Minibinder design against a Bacillaceae dUTPase

The target is a dUTPase from Bacillaceae, an enzyme that hydrolyzes dUTP and so helps keep uracil out of DNA. The site of interest is a helical surface and the loop beside it.

Target sequence: MELTTLFKRQKELDDYIEQKHDLKSRDLFDEKILALFVEISELANETRCFKFWSLKEPSPKQVILEEYVDGIHFLLSLGLSRNLTPEKAEPFEQEITTTALFNQMYRAIDYFKDQQDEQTFLIVFELYLKLARQLGFTDNDILNAYHDKNNVNFKRQDNNY

Starting binder, 63 residues: GLSRLFRLVSEYLSSSDPSPAARRFLRQLMARVLYRLGDPSLSEEEKEAIVEEAIRKAQNFFQ

Here is the predicted structure of the unmutated complex.
């Protein structure tokens, strides 16, 4: 997946939010890390992959995609906050259950939080791209949903959300 | 430990300009080690053995 345009669009949104809320002098890395952990957990809830005690179906695929894209926004924003803007990321090729992949994500995010370098950032991003494949999403699904969501985020900021 | 593996791989990726497939292999190696070290049943000796095996795999790959 090519990331250059995604980082450019995310930077436009982040700069707009920071200016509108007078946040340009603040380092929000810890807040964004927590937001990413929350988002990964919300995504897991929509998939219901870990609920061995329940027969309830996962959420509709479009609902899952919308939650998935929120994680993309936070990943791009985290990279920008540390000047980590790799041009490409590829999904890992591995046989893994969805639950195990979520657990791997938590450890990878925590390690990136401590190391804050390109390789640990790319590990998180590429695990997240593998999760998209596991959930049945293509690169085009992600890109289209990201741009649609980004437009909504700009409108929310115009209305003070 | 884990820091030595990550430093070794990062230095190689920066200095050697390997193929995209090679970059992905090395990152996947690092990601797998990170996940395995999260197993609470592992002794410190077992954790070190996992890291040393990964270092050997990376070094063999560099040749």
């Amino acid at each position: 997946m090519e990331l250059t345009t995604l980082f450019k669009r995310q930077k436009e949104l982040d700069d707009y939010i920071e200016q509108k809320h007078d946040l340009k002098s603040r380092d929000l890395f810890d807040e964004k890390i927590l937001a990413l952990f929350v988002e990964i957990s919300e995504l897991a809830n929509e998939t219901r992959c870990f609920k061995f005690w329940s027969l309830k179906e996962p959420s509709p695929k479009q609902v899952i995609l919308e939650e998935y894209v929120d994680g993309i926004h936070f990943l791009l924003s985290l990279g920008l906050s540390r000047n980590l803007t790799p041009e490409k990321a590829e999904p890992f090729e591995q046989e893994i259950t969805t639950t195990a992949l979520f657990n791997q994500m938590y450890r990878a995010i925590d390690y990136f939080k401590d190391q804050q370098d390109e390789q640990t950032f790319l590990i998180v991003f590429e695990l997240y791209l593998k999760l998209a494949r596991q959930l049945g999403f293509t690169d085009n699904d992600i890109l289209n949903a990201y741009h649609d969501k980004n437009n909504v985020n700009f409108k929310r900021q115009d209305n003070n959300y | 430990g884990l820091s030595r593996l990550f430093r070794l791989v990062s230095e190689y990726l920066s200095s050697s300009d390997p193929s995209p497939a090679a970059r992905r292999f090395l990152r996947q190696l690092m990601a797998r080690v990170l996940y395995r070290l999260g197993d609470p049943s592992l002794s410190e000796e077992e954790k070190e053995a996992i890291v040393e095996e990964a270092i050997r795999k990376a070094q063999n790959f560099f040749q």

On the target, the loop runs from Glu90 to Gln94, and the helical part includes Gln104, Arg107, Tyr111, Gln115, Gln119, Leu122, Ile123, Glu126 and Leu127. All structures and outcomes here are computed, and none comes from an experiment. Every mutation is in the binder, and each design is built on the running best and compared with it.

The first design changes alanine 31 to serine and tyrosine 35 to glutamate, both in the binder's second helix. The starting binder has no reliable placement on the target, so neither old residue has known partners. Predicted affinity falls. The variant also lacks a credible pose, leaving no contacts to explain the drop.

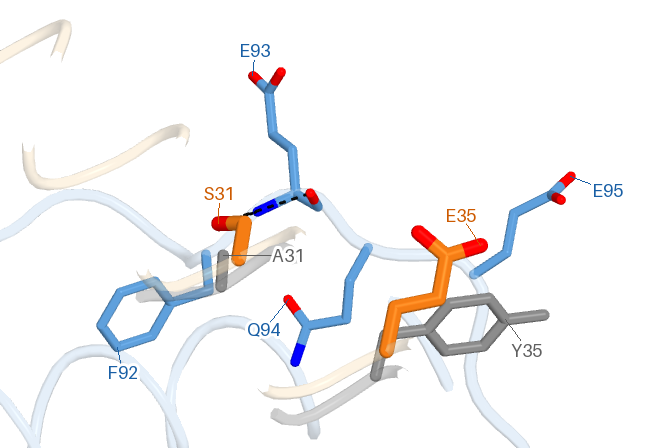
Alanine 31 to serine and tyrosine 35 to glutamate near target Phe92, Glu93, Gln94 and Glu95, with the old binder laid onto the new pose, old side chains gray, new ones orange and target residues blue. Throughout, dashed lines are the polar contacts of just the one model drawn; the text follows the consensus of the predictions, so the two can differ.

Again from the unplaced starting binder, the next design changes arginine 23 to lysine and tyrosine 35 to glycine in the second helix. The predicted effect is positive, and this becomes the running best. The binder now has a defined pose, with Lys23 grazing target Gln119 and Gly35 grazing target Gln104. Removing the ring may let the helix lie closer to the target, though the two mutations cannot be separated here.

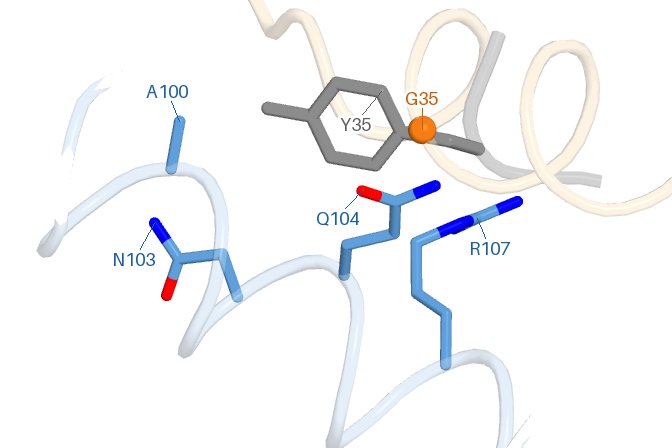
Tyrosine 35 to glycine, with target Ala100, Asn103, Gln104 and Arg107.

Glutamine 28, in the second helix, rests against Phe92 of the target loop. Changing it to lysine makes predicted affinity fall sharply, and the pose becomes uncertain. A neutral amide may suit the edge of this aromatic contact better than a longer, charged side chain.

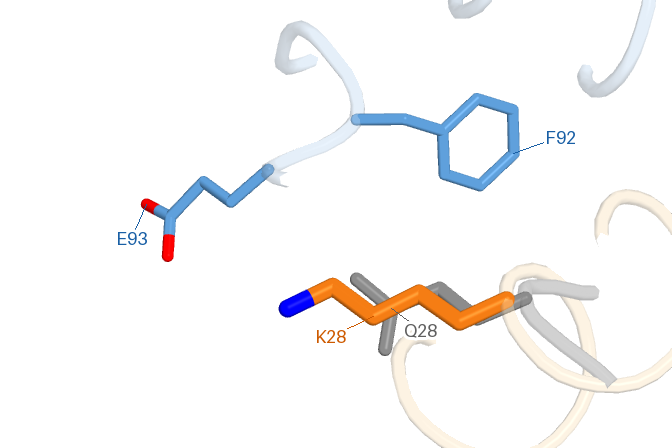
Glutamine 28 to lysine, with target Phe92 and Glu93.

The following design changes alanine 31 to glutamate and glycine 35 to asparagine. Ala31 packs against target Phe92 and makes a backbone hydrogen bond to target Gln104, which Gly35 only brushes. The predicted effect is strongly negative. No dependable pose remains, perhaps because both mutations add bulk where the helix runs close to the target, and one puts a charge against a nonpolar ring.

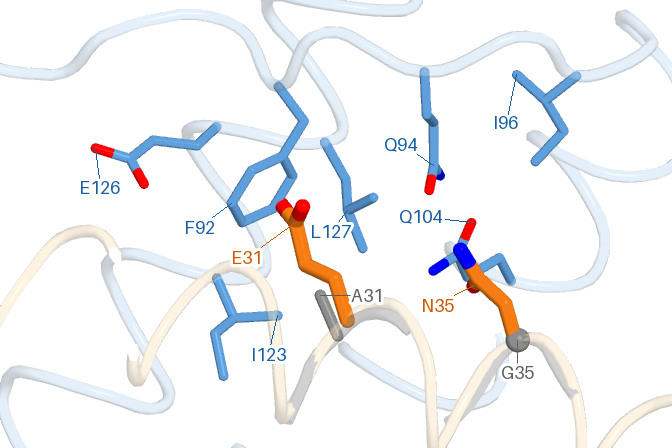
Alanine 31 to glutamate and glycine 35 to asparagine, laid onto the earlier design's pose, with target Phe92, Gln94, Ile96, Gln104, Ile123, Glu126 and Leu127.

Arginine 27 to tyrosine is paired with leucine 37 to histidine, both in the second helix. Arg27 lies against target Phe92, Gln119, Leu122 and Ile123, hydrogen-bonds to Gln119 and forms a salt bridge with Glu126, while Leu37 has no regular partner on the target. Predicted affinity falls steeply, and the binder loses its defined placement. Tyrosine cannot supply arginine's flexible stem and charged tip, which is the likely cause, although histidine could also disturb the binder's own packing.

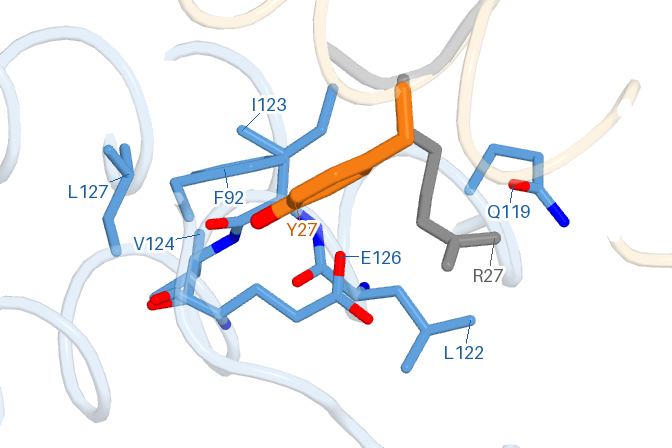
Arginine 27 to tyrosine, laid onto the earlier design's pose, with target Phe92, Gln119, Leu122, Ile123, Glu126 and Leu127.

Another design changes leucine 2 to phenylalanine in the first helix and methionine 30 to tyrosine in the second. Leu2 sits against target Tyr111, and Met30 against target Ile123. The predicted effect is negative, with no trustworthy pose. One of the rings may crowd the interface, but this pair does not show which.

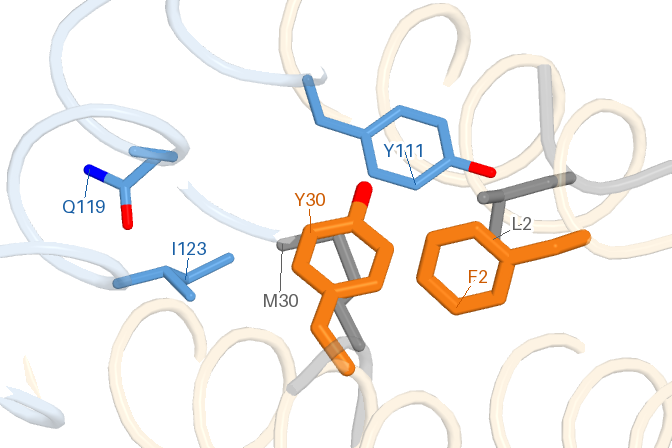
Leucine 2 to phenylalanine and methionine 30 to tyrosine, with target Tyr111, Gln119 and Ile123.

In the first helix, phenylalanine 6 to glutamate comes with serine 10 to lysine. Phe6 packs against target Tyr111, Thr120 and Ile123, and Ser10 makes no lasting target contact. Predicted affinity rises, and both mutations are carried forward. Glu6 lies against target Tyr111 and hydrogen-bonds to it, Lys10 hydrogen-bonds to target Gln115, and the binder's Met30 shifts from target Ile123 to Tyr111. The long polar side chains seem to match the tyrosine hydroxyl and glutamine amide well enough to outweigh the lost nonpolar packing.

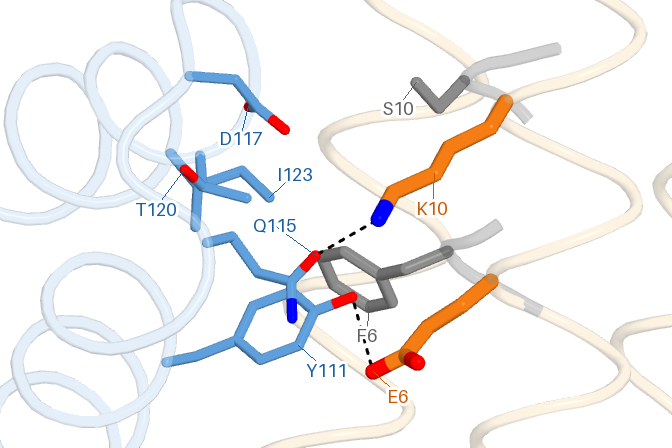
Phenylalanine 6 to glutamate and serine 10 to lysine, with target Tyr111, Gln115, Asp117, Thr120 and Ile123.

The next design changes glutamine 28 to tryptophan and alanine 31 to histidine. Both old residues touch target Phe92, and Ala31 also has its backbone hydrogen bond to target Gln104. The predicted effect is negative by a wide margin, and the pose is no longer reliable. There is probably too little room beside Phe92 for one or both rings.

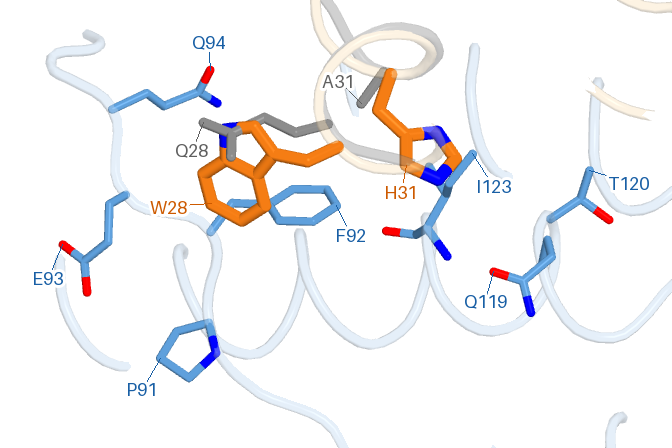
Glutamine 28 to tryptophan and alanine 31 to histidine, laid onto the earlier design's pose, with target Pro91, Phe92, Glu93, Gln94, Gln119 and Ile123.

Alanine 22 to glycine, in the second helix, is combined with proline 40 to serine, in the loop after it. Neither old residue touches the target consistently. Predicted affinity rises substantially, making this the running best. The new residues also stay clear of the target, but the binder's Ala31 gains packing against target Leu127. Extra backbone freedom might help the helix settle, though the contacts do not account for so large a gain.

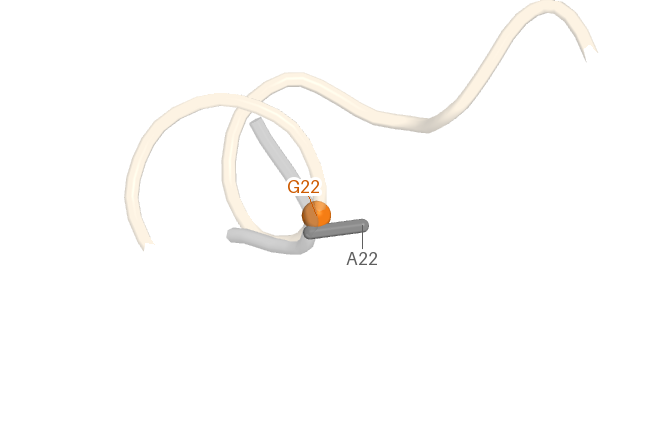
Alanine 22 to glycine, with no target residue close enough to be drawn.

Glutamine 28 to lysine is tried on this background, where Gln28 both packs against target Phe92 and hydrogen-bonds to the backbone of target Glu93. Predicted affinity falls. Lys28 still reaches Phe92, but the hydrogen bond disappears, as does the contact between binder Ala31 and target Leu127. Glutamine's amide appears to fit the loop better, even though the loop's acidic residues might seem to invite a lysine.

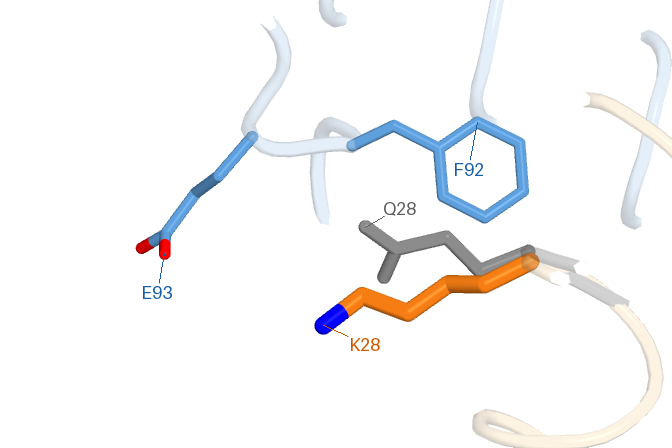
Glutamine 28 to lysine, with target Phe92 and Glu93.

Lysine 10 to methionine and methionine 30 to leucine come next. Lys10 holds the hydrogen bond to target Gln115, and Met30 leans on target Tyr111. The predicted effect is heavily negative. Met10 only skims target Asp117, and Leu30 packs against target Ile123 instead of Tyr111. Methionine cannot donate lysine's hydrogen bond and branched leucine has less reach than methionine, so either mutation could be responsible.

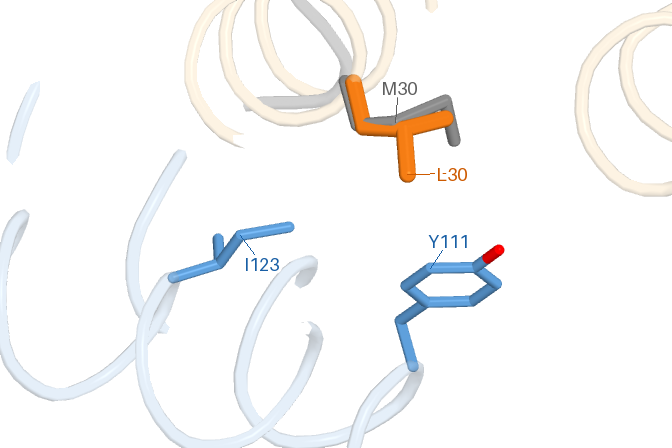
Methionine 30 to leucine, with target Tyr111 and Ile123.

A further design changes leucine 13 to valine in the first helix and arginine 32 to aspartate in the second. Leu13 packs against target Gln119, while Arg32 lightly touches target Gln94 and Gln104. Predicted affinity is essentially unchanged, and the running best stands. Val13 keeps the Gln119 contact, and Asp32 just reaches Gln104. Elsewhere, binder Lys23 gains a backbone hydrogen bond to target Gln119 and binder Met30 gains target Ile123, while binder Ala31 loses target Leu127. These shifts may cancel, and the tolerated charge reversal suggests that position 32 is peripheral.

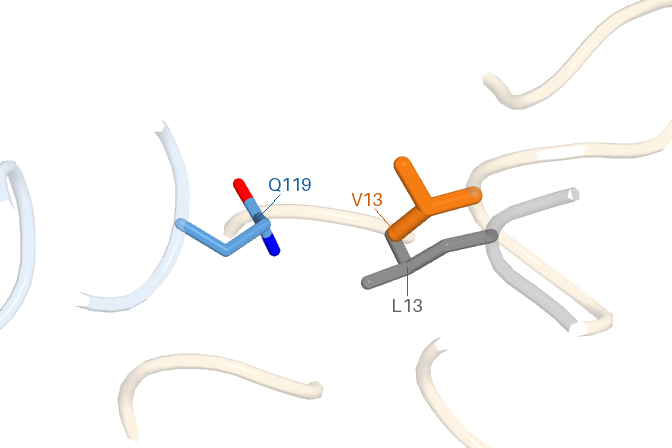
Leucine 13 to valine, with target Gln119.

Glycine 35, in slight contact with target Gln104, is changed back to tyrosine by itself. Predicted affinity falls a long way. Tyr35 packs against target Asn103 and Gln104, but binder Lys10 loses its hydrogen bond to target Gln115, and binder Leu13 and Lys23 come away from target Gln119. The ring seems to act as a wedge, making local contacts while lifting the other end of the interface.

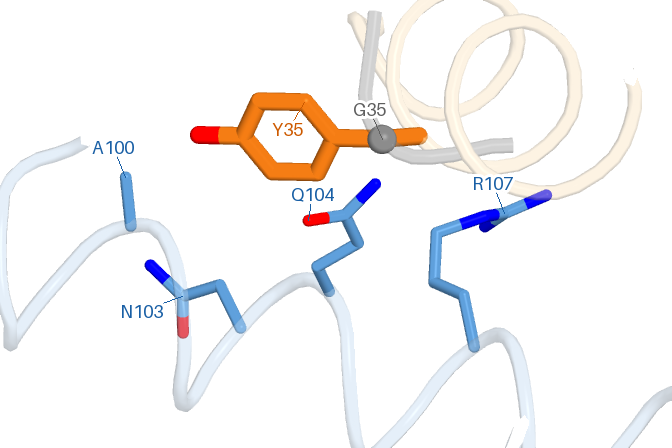
Glycine 35 to tyrosine, with target Ala100, Asn103, Gln104 and Arg107.

Leucine 2 to phenylalanine is now made alone, on a running best in which Leu2 has no persistent target contact. The predicted effect is positive, and the mutation is kept. Phe2 packs against target Tyr111, presumably because the larger ring spans a gap that leucine leaves open. This casts suspicion on Tyr30 in the earlier pairing, although the background has since changed.

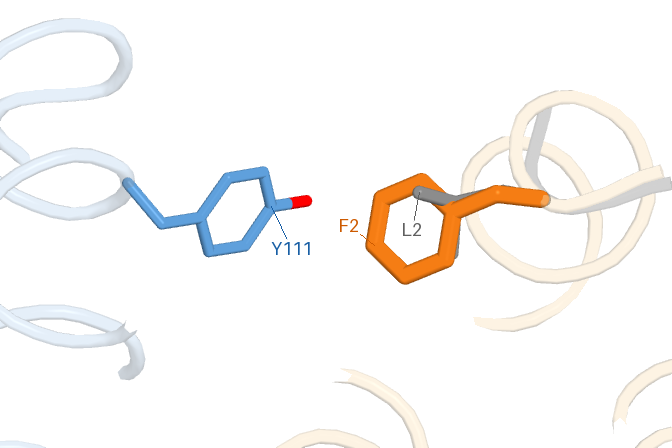
Leucine 2 to phenylalanine, with target Tyr111.

Alanine 31 to histidine is combined with glycine 38 to leucine, at the end of the second helix. Ala31 nestles against target Phe92 and Leu127 and retains its backbone hydrogen bond to target Gln104, and Gly38 grazes target Arg107. Predicted affinity falls markedly, and no convincing pose is found. Added bulk along this closely fitting face is the likely problem, at either position or both.

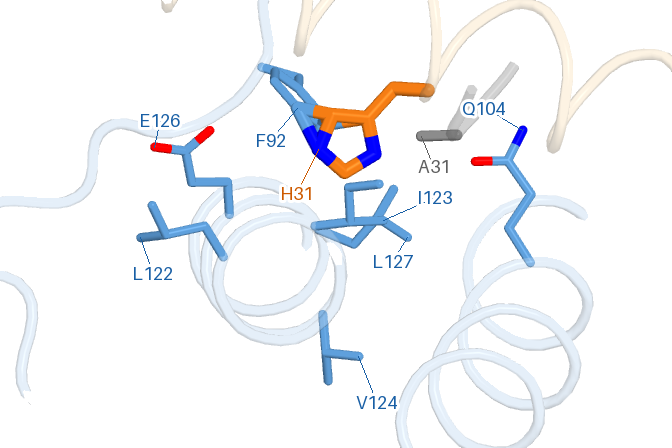
Alanine 31 to histidine, with target Phe92, Gln104, Leu122, Ile123, Glu126 and Leu127.

The next pair is glutamate 6 to alanine and glutamine 28 to lysine. Glu6 packs against and hydrogen-bonds to target Tyr111, and Gln28 contacts target Phe92. The predicted effect is negative. Both new residues keep the packing, but the hydrogen bond is gone and binder Ala31 again parts from target Leu127. Lys28 is unfavorable on its own in earlier designs, so the cost of Ala6 is unclear.

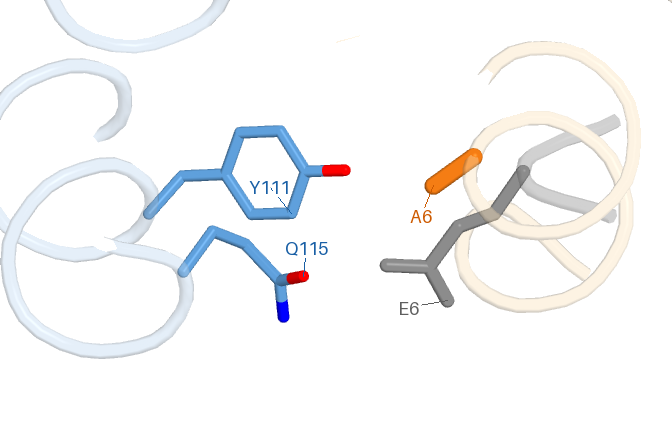
Glutamate 6 to alanine, with target Tyr111 and Gln115.

Glutamate 6 to alanine is also tried with leucine 13 to phenylalanine, altering the hydrogen-bond partner of target Tyr111 and a residue lying against target Gln119. Here predicted affinity falls. Ala6 scarcely reaches Tyr111, whereas Phe13 maintains the Gln119 contact. The missing hydrogen bond is a plausible cause shared by both Ala6 designs, though neither isolates it.

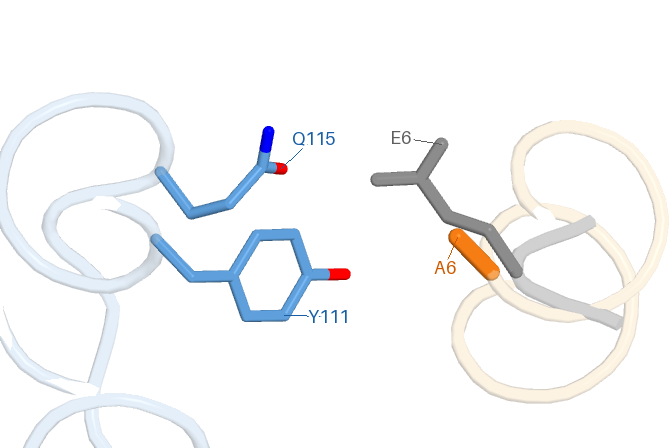
Glutamate 6 to alanine, with target Tyr111 and Gln115.

Glutamate 52 to aspartate alters a third-helix residue with no stable target contact. The predicted effect is neutral, and the mutation is not kept. Asp52 likewise stays off the target, as expected for a conservative change away from the interface.

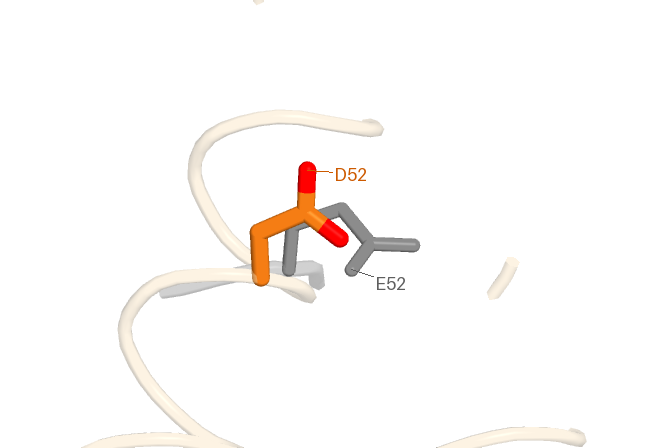
Glutamate 52 to aspartate, with no target residue close enough to be drawn.

The best design overall carries Phe2, Glu6, Lys10, Gly22, Lys23, Gly35 and Ser40. Its predicted affinity is far above that of the starting binder, and its interface is modelled with confidence.

Final sequence: GFSRLERLVKEYLSSSDPSPAGKRFLRQLMARVLGRLGDSSLSEEEKEAIVEEAIRKAQNFFQ

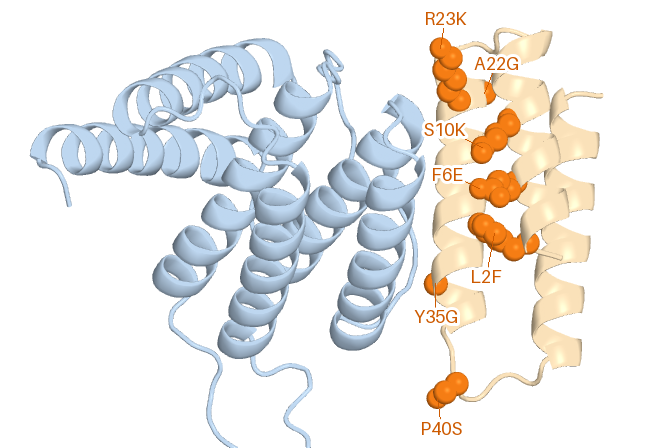
The whole final complex, with the target pale blue, the binder pale orange and side chains that differ from the start shown as orange spheres.

The predictions favor a binder that surrounds target Tyr111 with an aromatic ring at position 2, a hydrogen-bonding glutamate at 6, and the nonpolar side chains of Met30 and Leu34, the last also making a backbone hydrogen bond to target Arg107. They favor a long hydrogen-bond donor at 10 for target Gln115, with Leu13 and Lys23 lying against target Gln119. In the second helix, binder Arg27 packs among target Phe92, Leu122 and Ile123, and both it and binder Arg24 form salt bridges with target Glu126. Arg24 also hydrogen-bonds to the backbone of target Glu90 and Pro91, though it is never varied.

Near target Phe92 and Gln104, the predictions favor glutamine at binder position 28, alanine at 31 and glycine at 35. Gly22 and Ser40 are favored as a pair, without touching the target. The clearest things to avoid are lysine at 28 and tyrosine at 35, each tested alone. Replacing Arg27, enlarging Ala31 and removing the polar groups at 6 or 10 also go with lower predicted affinity, though only in combination with other mutations.